Fitting a nanobody to a RusA family endodeoxyribonuclease

We start from this nanobody: QVQLVESGGGLVQAGGSLRLSCAASGFTHSINVMAWYRQAPGKEREWVAAIIIDLGEIKYADSVKGRFTISRDNAKNTVYLQMNSLKPEDTAVYYCYVSNFKDYWGQGTQVTVSA

Its target is a RusA family crossover junction endodeoxyribonuclease from unclassified Caldilineaceae: MDVAIPFELTIYGVPVSQQTRNRERLREWRQEVNNAAKREWTEAPFDSGPLMVTITYVYDAVRLDVDNIPKPILDGLEQVVFPDDRRITDMLCRRRDLKDNLQIQTFSPVLSEALARSTPFVHISVDHAPDQGVIT

Predicted starting complex, target first:
């Protein structure tokens, strides 16, 4: 199976916050992200750039602060999808409540499939970054 | 093998009580979230109550606050839902849910509340 950028990955359930006091659970979460990435990314790490990572946490009962979601996920993707985070020039992390009327306005079969389940998940996208000469 | 086994559903008159149980087994790591969801016929599945174990937090949907109580047996990975003052609109299949690096669902137990 050939994989390339842009790359998408869904992990169902509730992500683990960087702020958890349970450091063993945080380590296990990073490993599970890594394992999930390895199941879908079957090539050498993409060693080019620049890259953009978008993380969307869709939640119902468990709301997490957005600044505590990205780091363990990025650690789990490292040396699988990309060699390290030096190629990442842009990052977006967002959360969305399942009770809201969520609309996907870009083409993403992976995100659409996840949203149709009506249960919590995190969706991760790794794409080519925008024009590095533009700040919008 | 991971197993979630629900019990305690049944038929009860409005104003009555039921207690649901879910025994979780086969997990090799500590559990992150334990919760109850429900689904009435023709409706989307919705969360009812959740325990966020690392934060020591308990959450309830607005429709059940003050009537339902979620609790767990720390030693057995068992979660309970005490349902008091039941109403006909509480009629649904109730599902046990565990989040532990991915999601796990029980087969569900029927709760029917007659007028």

Numbering is sequential along each chain, with no antibody scheme. Every structure and binding outcome here is computed rather than measured.

The binder's CDR1 lies against target helix residues R25 and E28, with binder D54 and F101 also meeting R25. Binder N32 and S99 hydrogen-bond to the target backbone at V14, while V33, Y37, W47 and I52 cover the target's D60 to V62 loop. Binder D103 rests on target Y12 and forms a salt bridge with R117. This design is our first incumbent, the best so far, against which a mutant is judged.

Problem: How does H29->L/S99->F rate as a modification to predicted binding?

Solution: Very harmful, most likely. Binder H29 hydrogen-bonds to target E28, and S99 to the backbone of V14. Neither replacement side chain can do that, and the mutant has no reliable pose. Either mutation could be responsible.

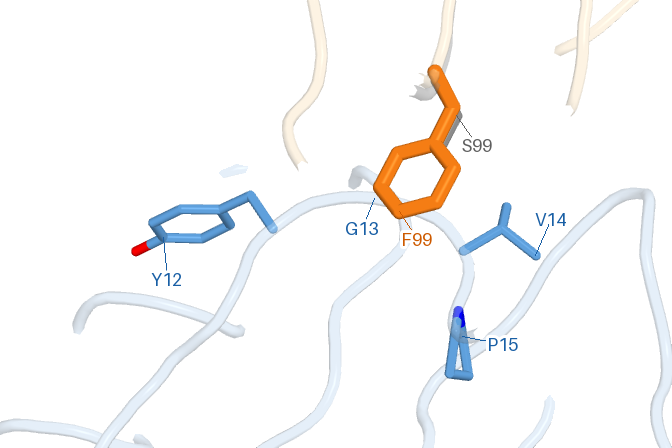
S99->F overlaid on the incumbent's pose near target G13 and V14, with the old side chain gray, the new orange and target residues blue. The close-ups each come from a single predicted structure, whose polar contacts are dashed; the description keeps to bonds found in a majority of the models.

Problem: What is the predicted verdict on I31->E/K102->V/D103->E: tighter, looser or the same?

Solution: Much looser. The contacts do not explain it: binder E31 keeps the backbone bond to target R25, V102 stays peripheral, and E103 retains target Y12 and R117 while adding a hydrogen bond to T119.

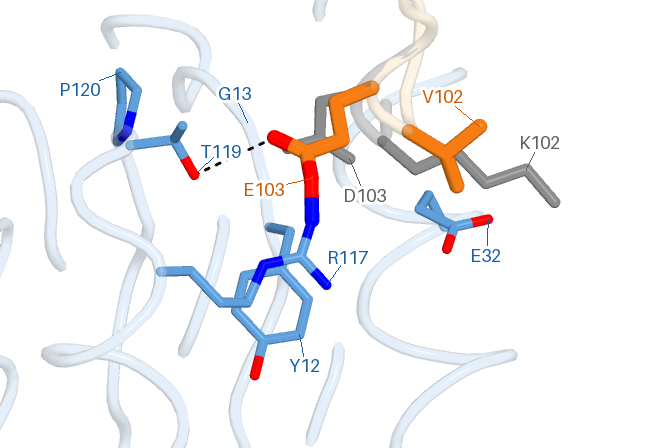
D103->E and K102->V beside target Y12, E32, R117 and T119.

Problem: Does N32->L/F101->L represent an improvement in modelled binding?

Solution: No, a regression. Binder L32 still lies against target R25 but lacks the amide that bonds to V14. Binder L101 keeps target E28, W29 and E32 but no longer reaches R25. Either loss may matter.

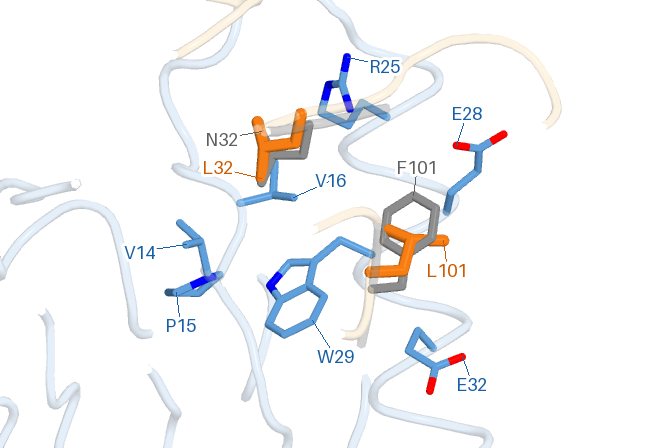
F101->L and N32->L among target V14, R25, W29 and E32.

Problem: Does D54->W/K59->T show enhanced predicted affinity over the incumbent?

Solution: No, diminished. Binder W54 leans on target T20 and R25 without aspartate's hydrogen bond and salt bridge, while T59 settles against target A61. Binder N32 switches its bond from target V14 to R25, which loses its bond to S30 and its contact with F101. Added packing apparently cannot repay the disturbed polar network.

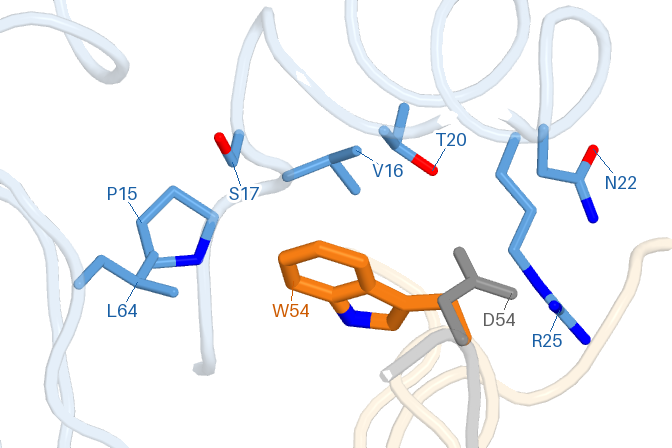
D54->W beside target T20, N22 and R25.

Problem: How would you rate H29->F/D103->G for predicted binding?

Solution: Harmful, most likely. Binder F29 loses the hydrogen bond to target E28, and G103 has no side chain to offer Y12 or R117. Binder K59 and F101 gain bonds to the target backbone, but N32 loses its own, and V33 leaves target V14 and V62. The losses seem to dominate.

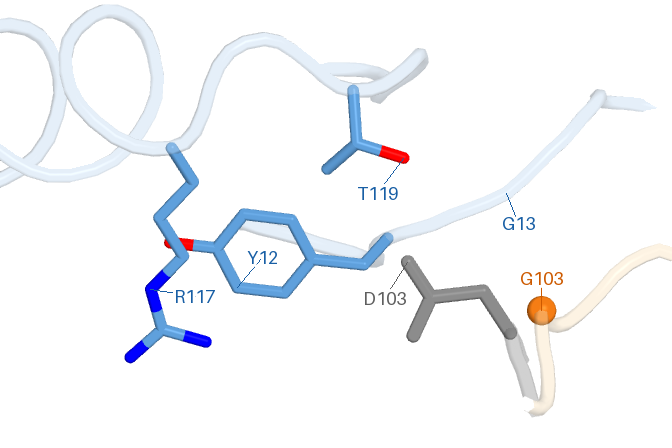
D103->G near target Y12, G13 and R117.

Problem: Is A50->G/S99->I expected to bind tighter, looser or the same?

Solution: Far looser. No dependable pose emerges. Binder A50 only grazes target A61, whereas S99 bonds to V14, so replacing that hydroxyl with a branched hydrocarbon is the likelier cause, though glycine could also loosen CDR2.

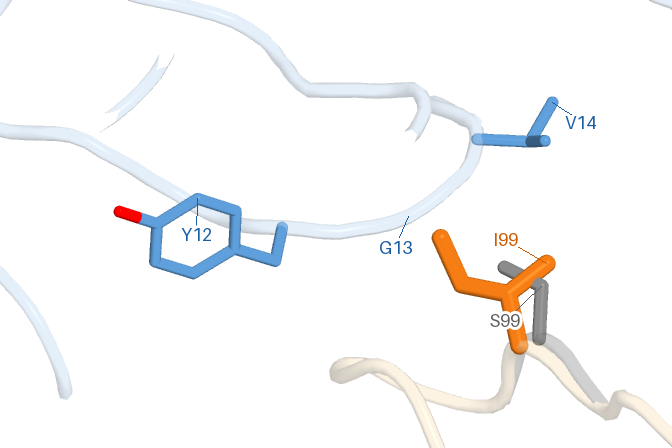
S99->I overlaid on the incumbent's pose beside target Y12, G13 and V14.

Problem: Is D54->E/Y97->N an improvement in computed binding?

Solution: No, a large regression. The mutant cannot be placed with confidence. Glutamate lengthens the binder acid facing target T20 and R25, while asparagine removes a ring that skims target G13, V14 and P120. This pair alone cannot tell us which matters.

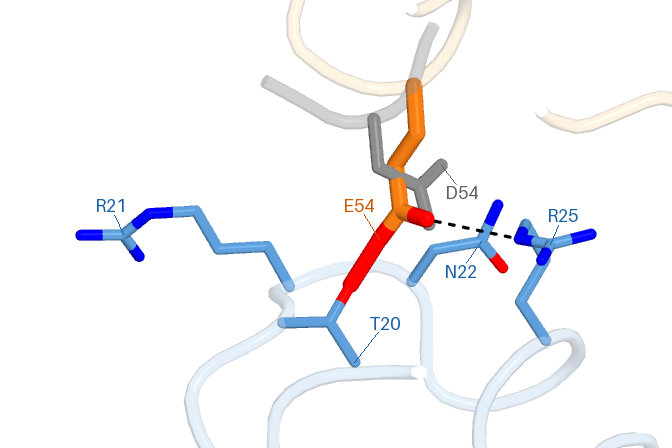
D54->E near target T20, R21 and R25.

Problem: Does Y97->S/S99->I enhance predicted affinity?

Solution: No, it is greatly diminished. The binder gives up both the Y97 ring and the S99 hydrogen bond beside target V14, and its placement becomes uncertain. This patch may demand a close fit.

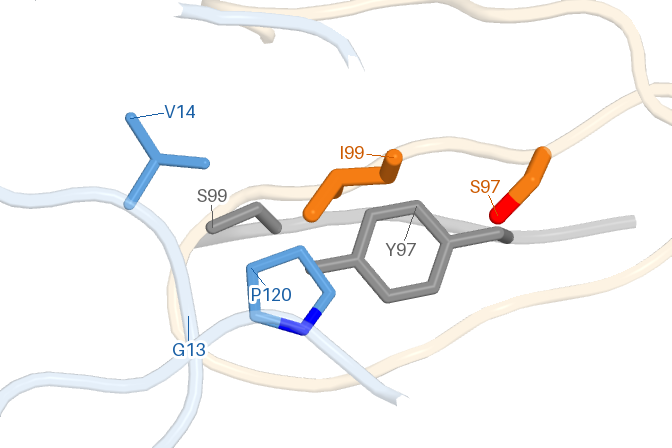
S99->I and Y97->S by target G13, V14 and P120.

Problem: How does D54->T/D103->W rate as a change to modelled binding?

Solution: Severely harmful, most likely. The binder loses the acids that pair with target R25 and R117, and no trustworthy pose remains. Lost charge pairing is a plausible cause, as is tryptophan's bulk.

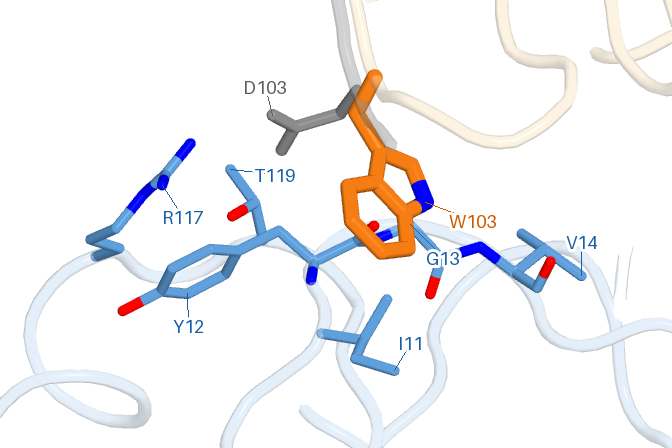
D103->W overlaid on the incumbent's pose near target Y12, R117 and T119.

Problem: What is your verdict on I31->L/N100->A/K102->R: tighter, looser or unchanged predicted binding?

Solution: Tighter, and this mutant becomes the incumbent. Binder L31 keeps the backbone bond to target R25, position 100 still makes no lasting contact, and R102, like lysine, only brushes target Y12. The benefit may be indirect: binder S30 replaces H29 in bonding to target E28, and D103 gains a bond between its backbone and that of Y12. No single mutation can take the credit.

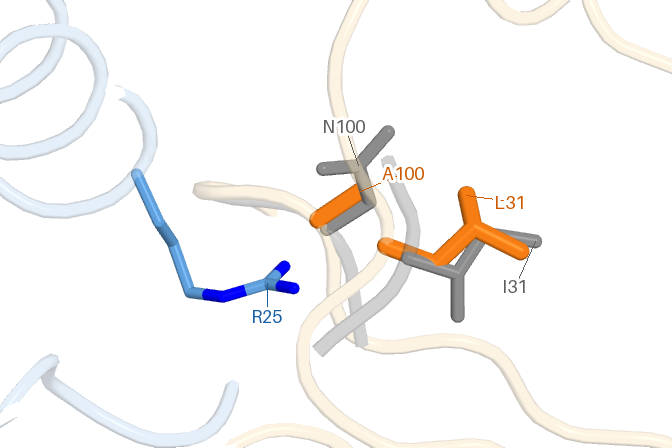
I31->L and N100->A with target R25.

Problem: Does L31->G/D54->E improve predicted binding?

Solution: Yes, an improvement, and both mutations carry forward. Binder G31 loses the backbone bond to target R25, and H29 takes target E28 back from S30. Binder E54 gives up the R25 salt bridge but keeps the bond to target T20, nestles against it and bonds to the backbone of R21. Its longer reach may suit this loop. That also casts suspicion on Y97->N in the earlier pairing, although the background differs.

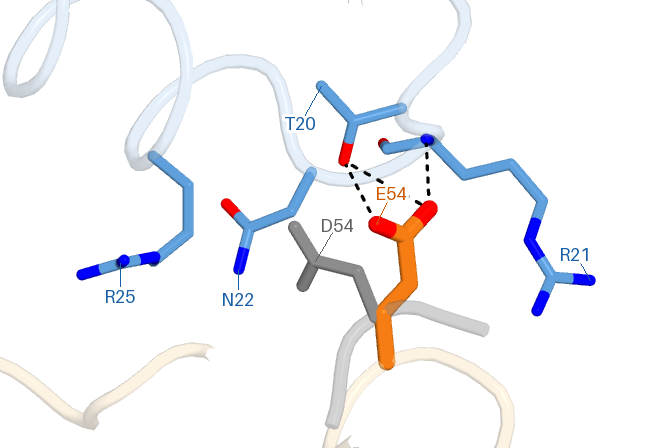
D54->E beside target T20, R21, N22 and R25.

Problem: Does G31->L/F101->P show enhanced computed affinity over the incumbent?

Solution: Yes, enhanced, so it takes over. Binder L31 restores the backbone bond to target R25. Binder P101 keeps target W29 and E32 while releasing R25 and E28. Binder S30 again displaces H29 as the hydrogen-bond partner of E28, and R102 now meets target E32. Proline may stiffen CDR3 usefully, but its effect is not isolated.

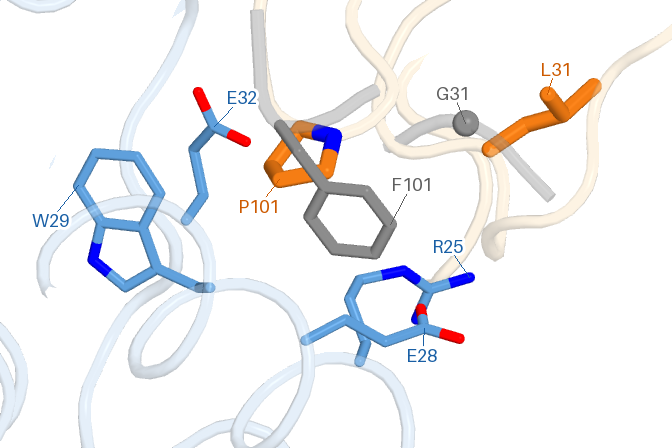
F101->P and G31->L against target R25, E28, W29 and E32.

Problem: How would you rate the predicted effect of S30->N/E54->Q/K59->R on binding?

Solution: Neutral, most likely, so the incumbent stays. Binder N30 preserves the bonds to target E28. Binder Q54 lacks the R25 salt bridge that E54 makes in this incumbent, but bonds to target P15, S17 and T20. Binder R59 bonds to the backbone of target A61, yet approaches the like charge of R63, and N32 trades target V14 for R25. Gains and losses seem to cancel.

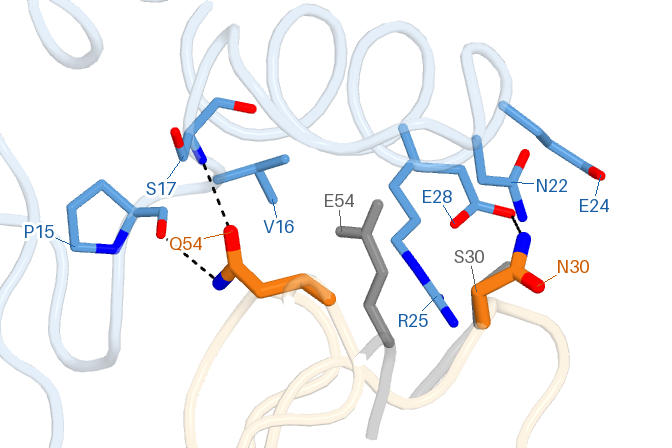
E54->Q and S30->N among target P15, S17, R25 and E28.

Problem: Is S30->R/P101->Y predicted to bind tighter, looser or the same?

Solution: Much looser. Binder R30 reaches target E24 but loses the side-chain bond to E28. Binder Y101 keeps target E32 but loses W29, and R102 slips off E32. Together these larger residues may fit the helix poorly.

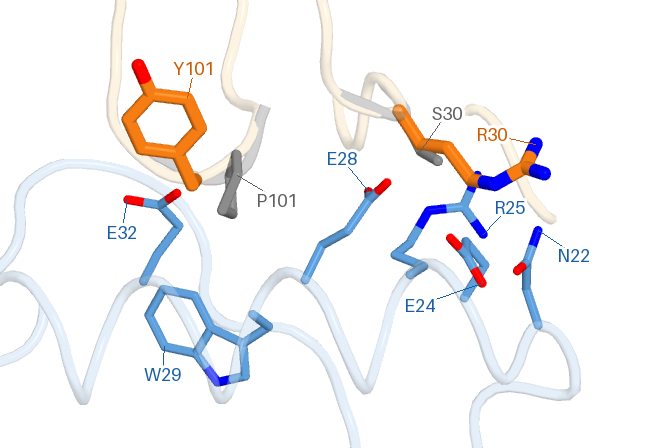
S30->R and P101->Y along target E24, E28, W29 and E32.

Problem: Does L31->Q/Y97->K/S99->E represent an improvement in expected binding?

Solution: No, a large regression. There is no convincing pose to inspect. Binder L31 holds target R25 through its backbone, which glutamine could also do, so the new charges beside hydrophobic target V14 are the stronger suspects.

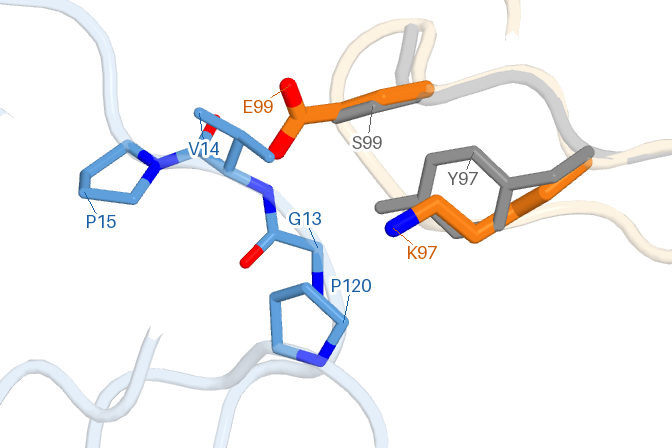
S99->E and Y97->K overlaid on the incumbent's pose near target G13, V14 and P120.

The best design overall carries I31->L/D54->E/N100->A/F101->P/K102->R. It has a confidently modelled interface and is predicted to bind far better than the start. Its sequence is: QVQLVESGGGLVQAGGSLRLSCAASGFTHSLNVMAWYRQAPGKEREWVAAIIIELGEIKYADSVKGRFTISRDNAKNTVYLQMNSLKPEDTAVYYCYVSAPRDYWGQGTQVTVSA

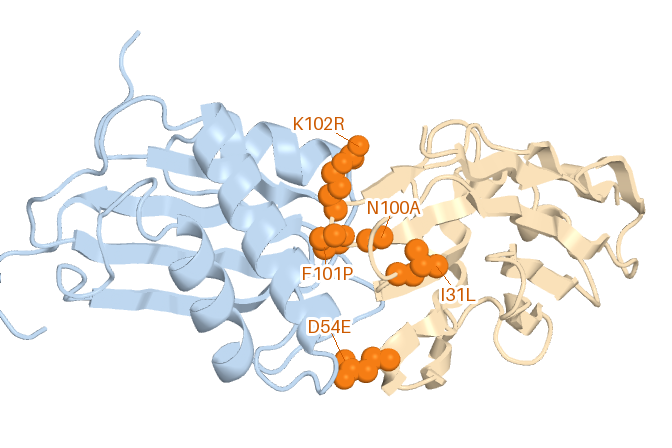
The final complex, with the target pale blue, the binder pale orange and side chains that differ from the start as orange spheres.

What does this target want? Along its helix, the predictions favor a compact hydrogen-bonding residue at binder position 30 for E28, leucine at 31 with its backbone toward R25, and proline at 101 against W29 and E32, accompanied by A100 and R102. The changes here arrive in groups, so their individual worth is uncertain. Acids are favored at binder 54, where glutamate spans target T20, R21 and R25, and at 103, where aspartate meets Y12 and R117, although glutamine at 54 is tolerated in one combination.

Around target V14, the predictions favor keeping the binder's small polar S99, amide N32 and aromatic Y97. Binder V33, Y37, W47 and I52 cover the target's D60 to V62 loop, and E44 and W105 meet target S118 and T119, but none of these is tested by mutation. The changes to avoid, all judged in combination, are bulk or charge at binder 99, loss of the ring at 97, tryptophan or threonine at 54, replacement of D103, and large side chains at 30 and 101 together.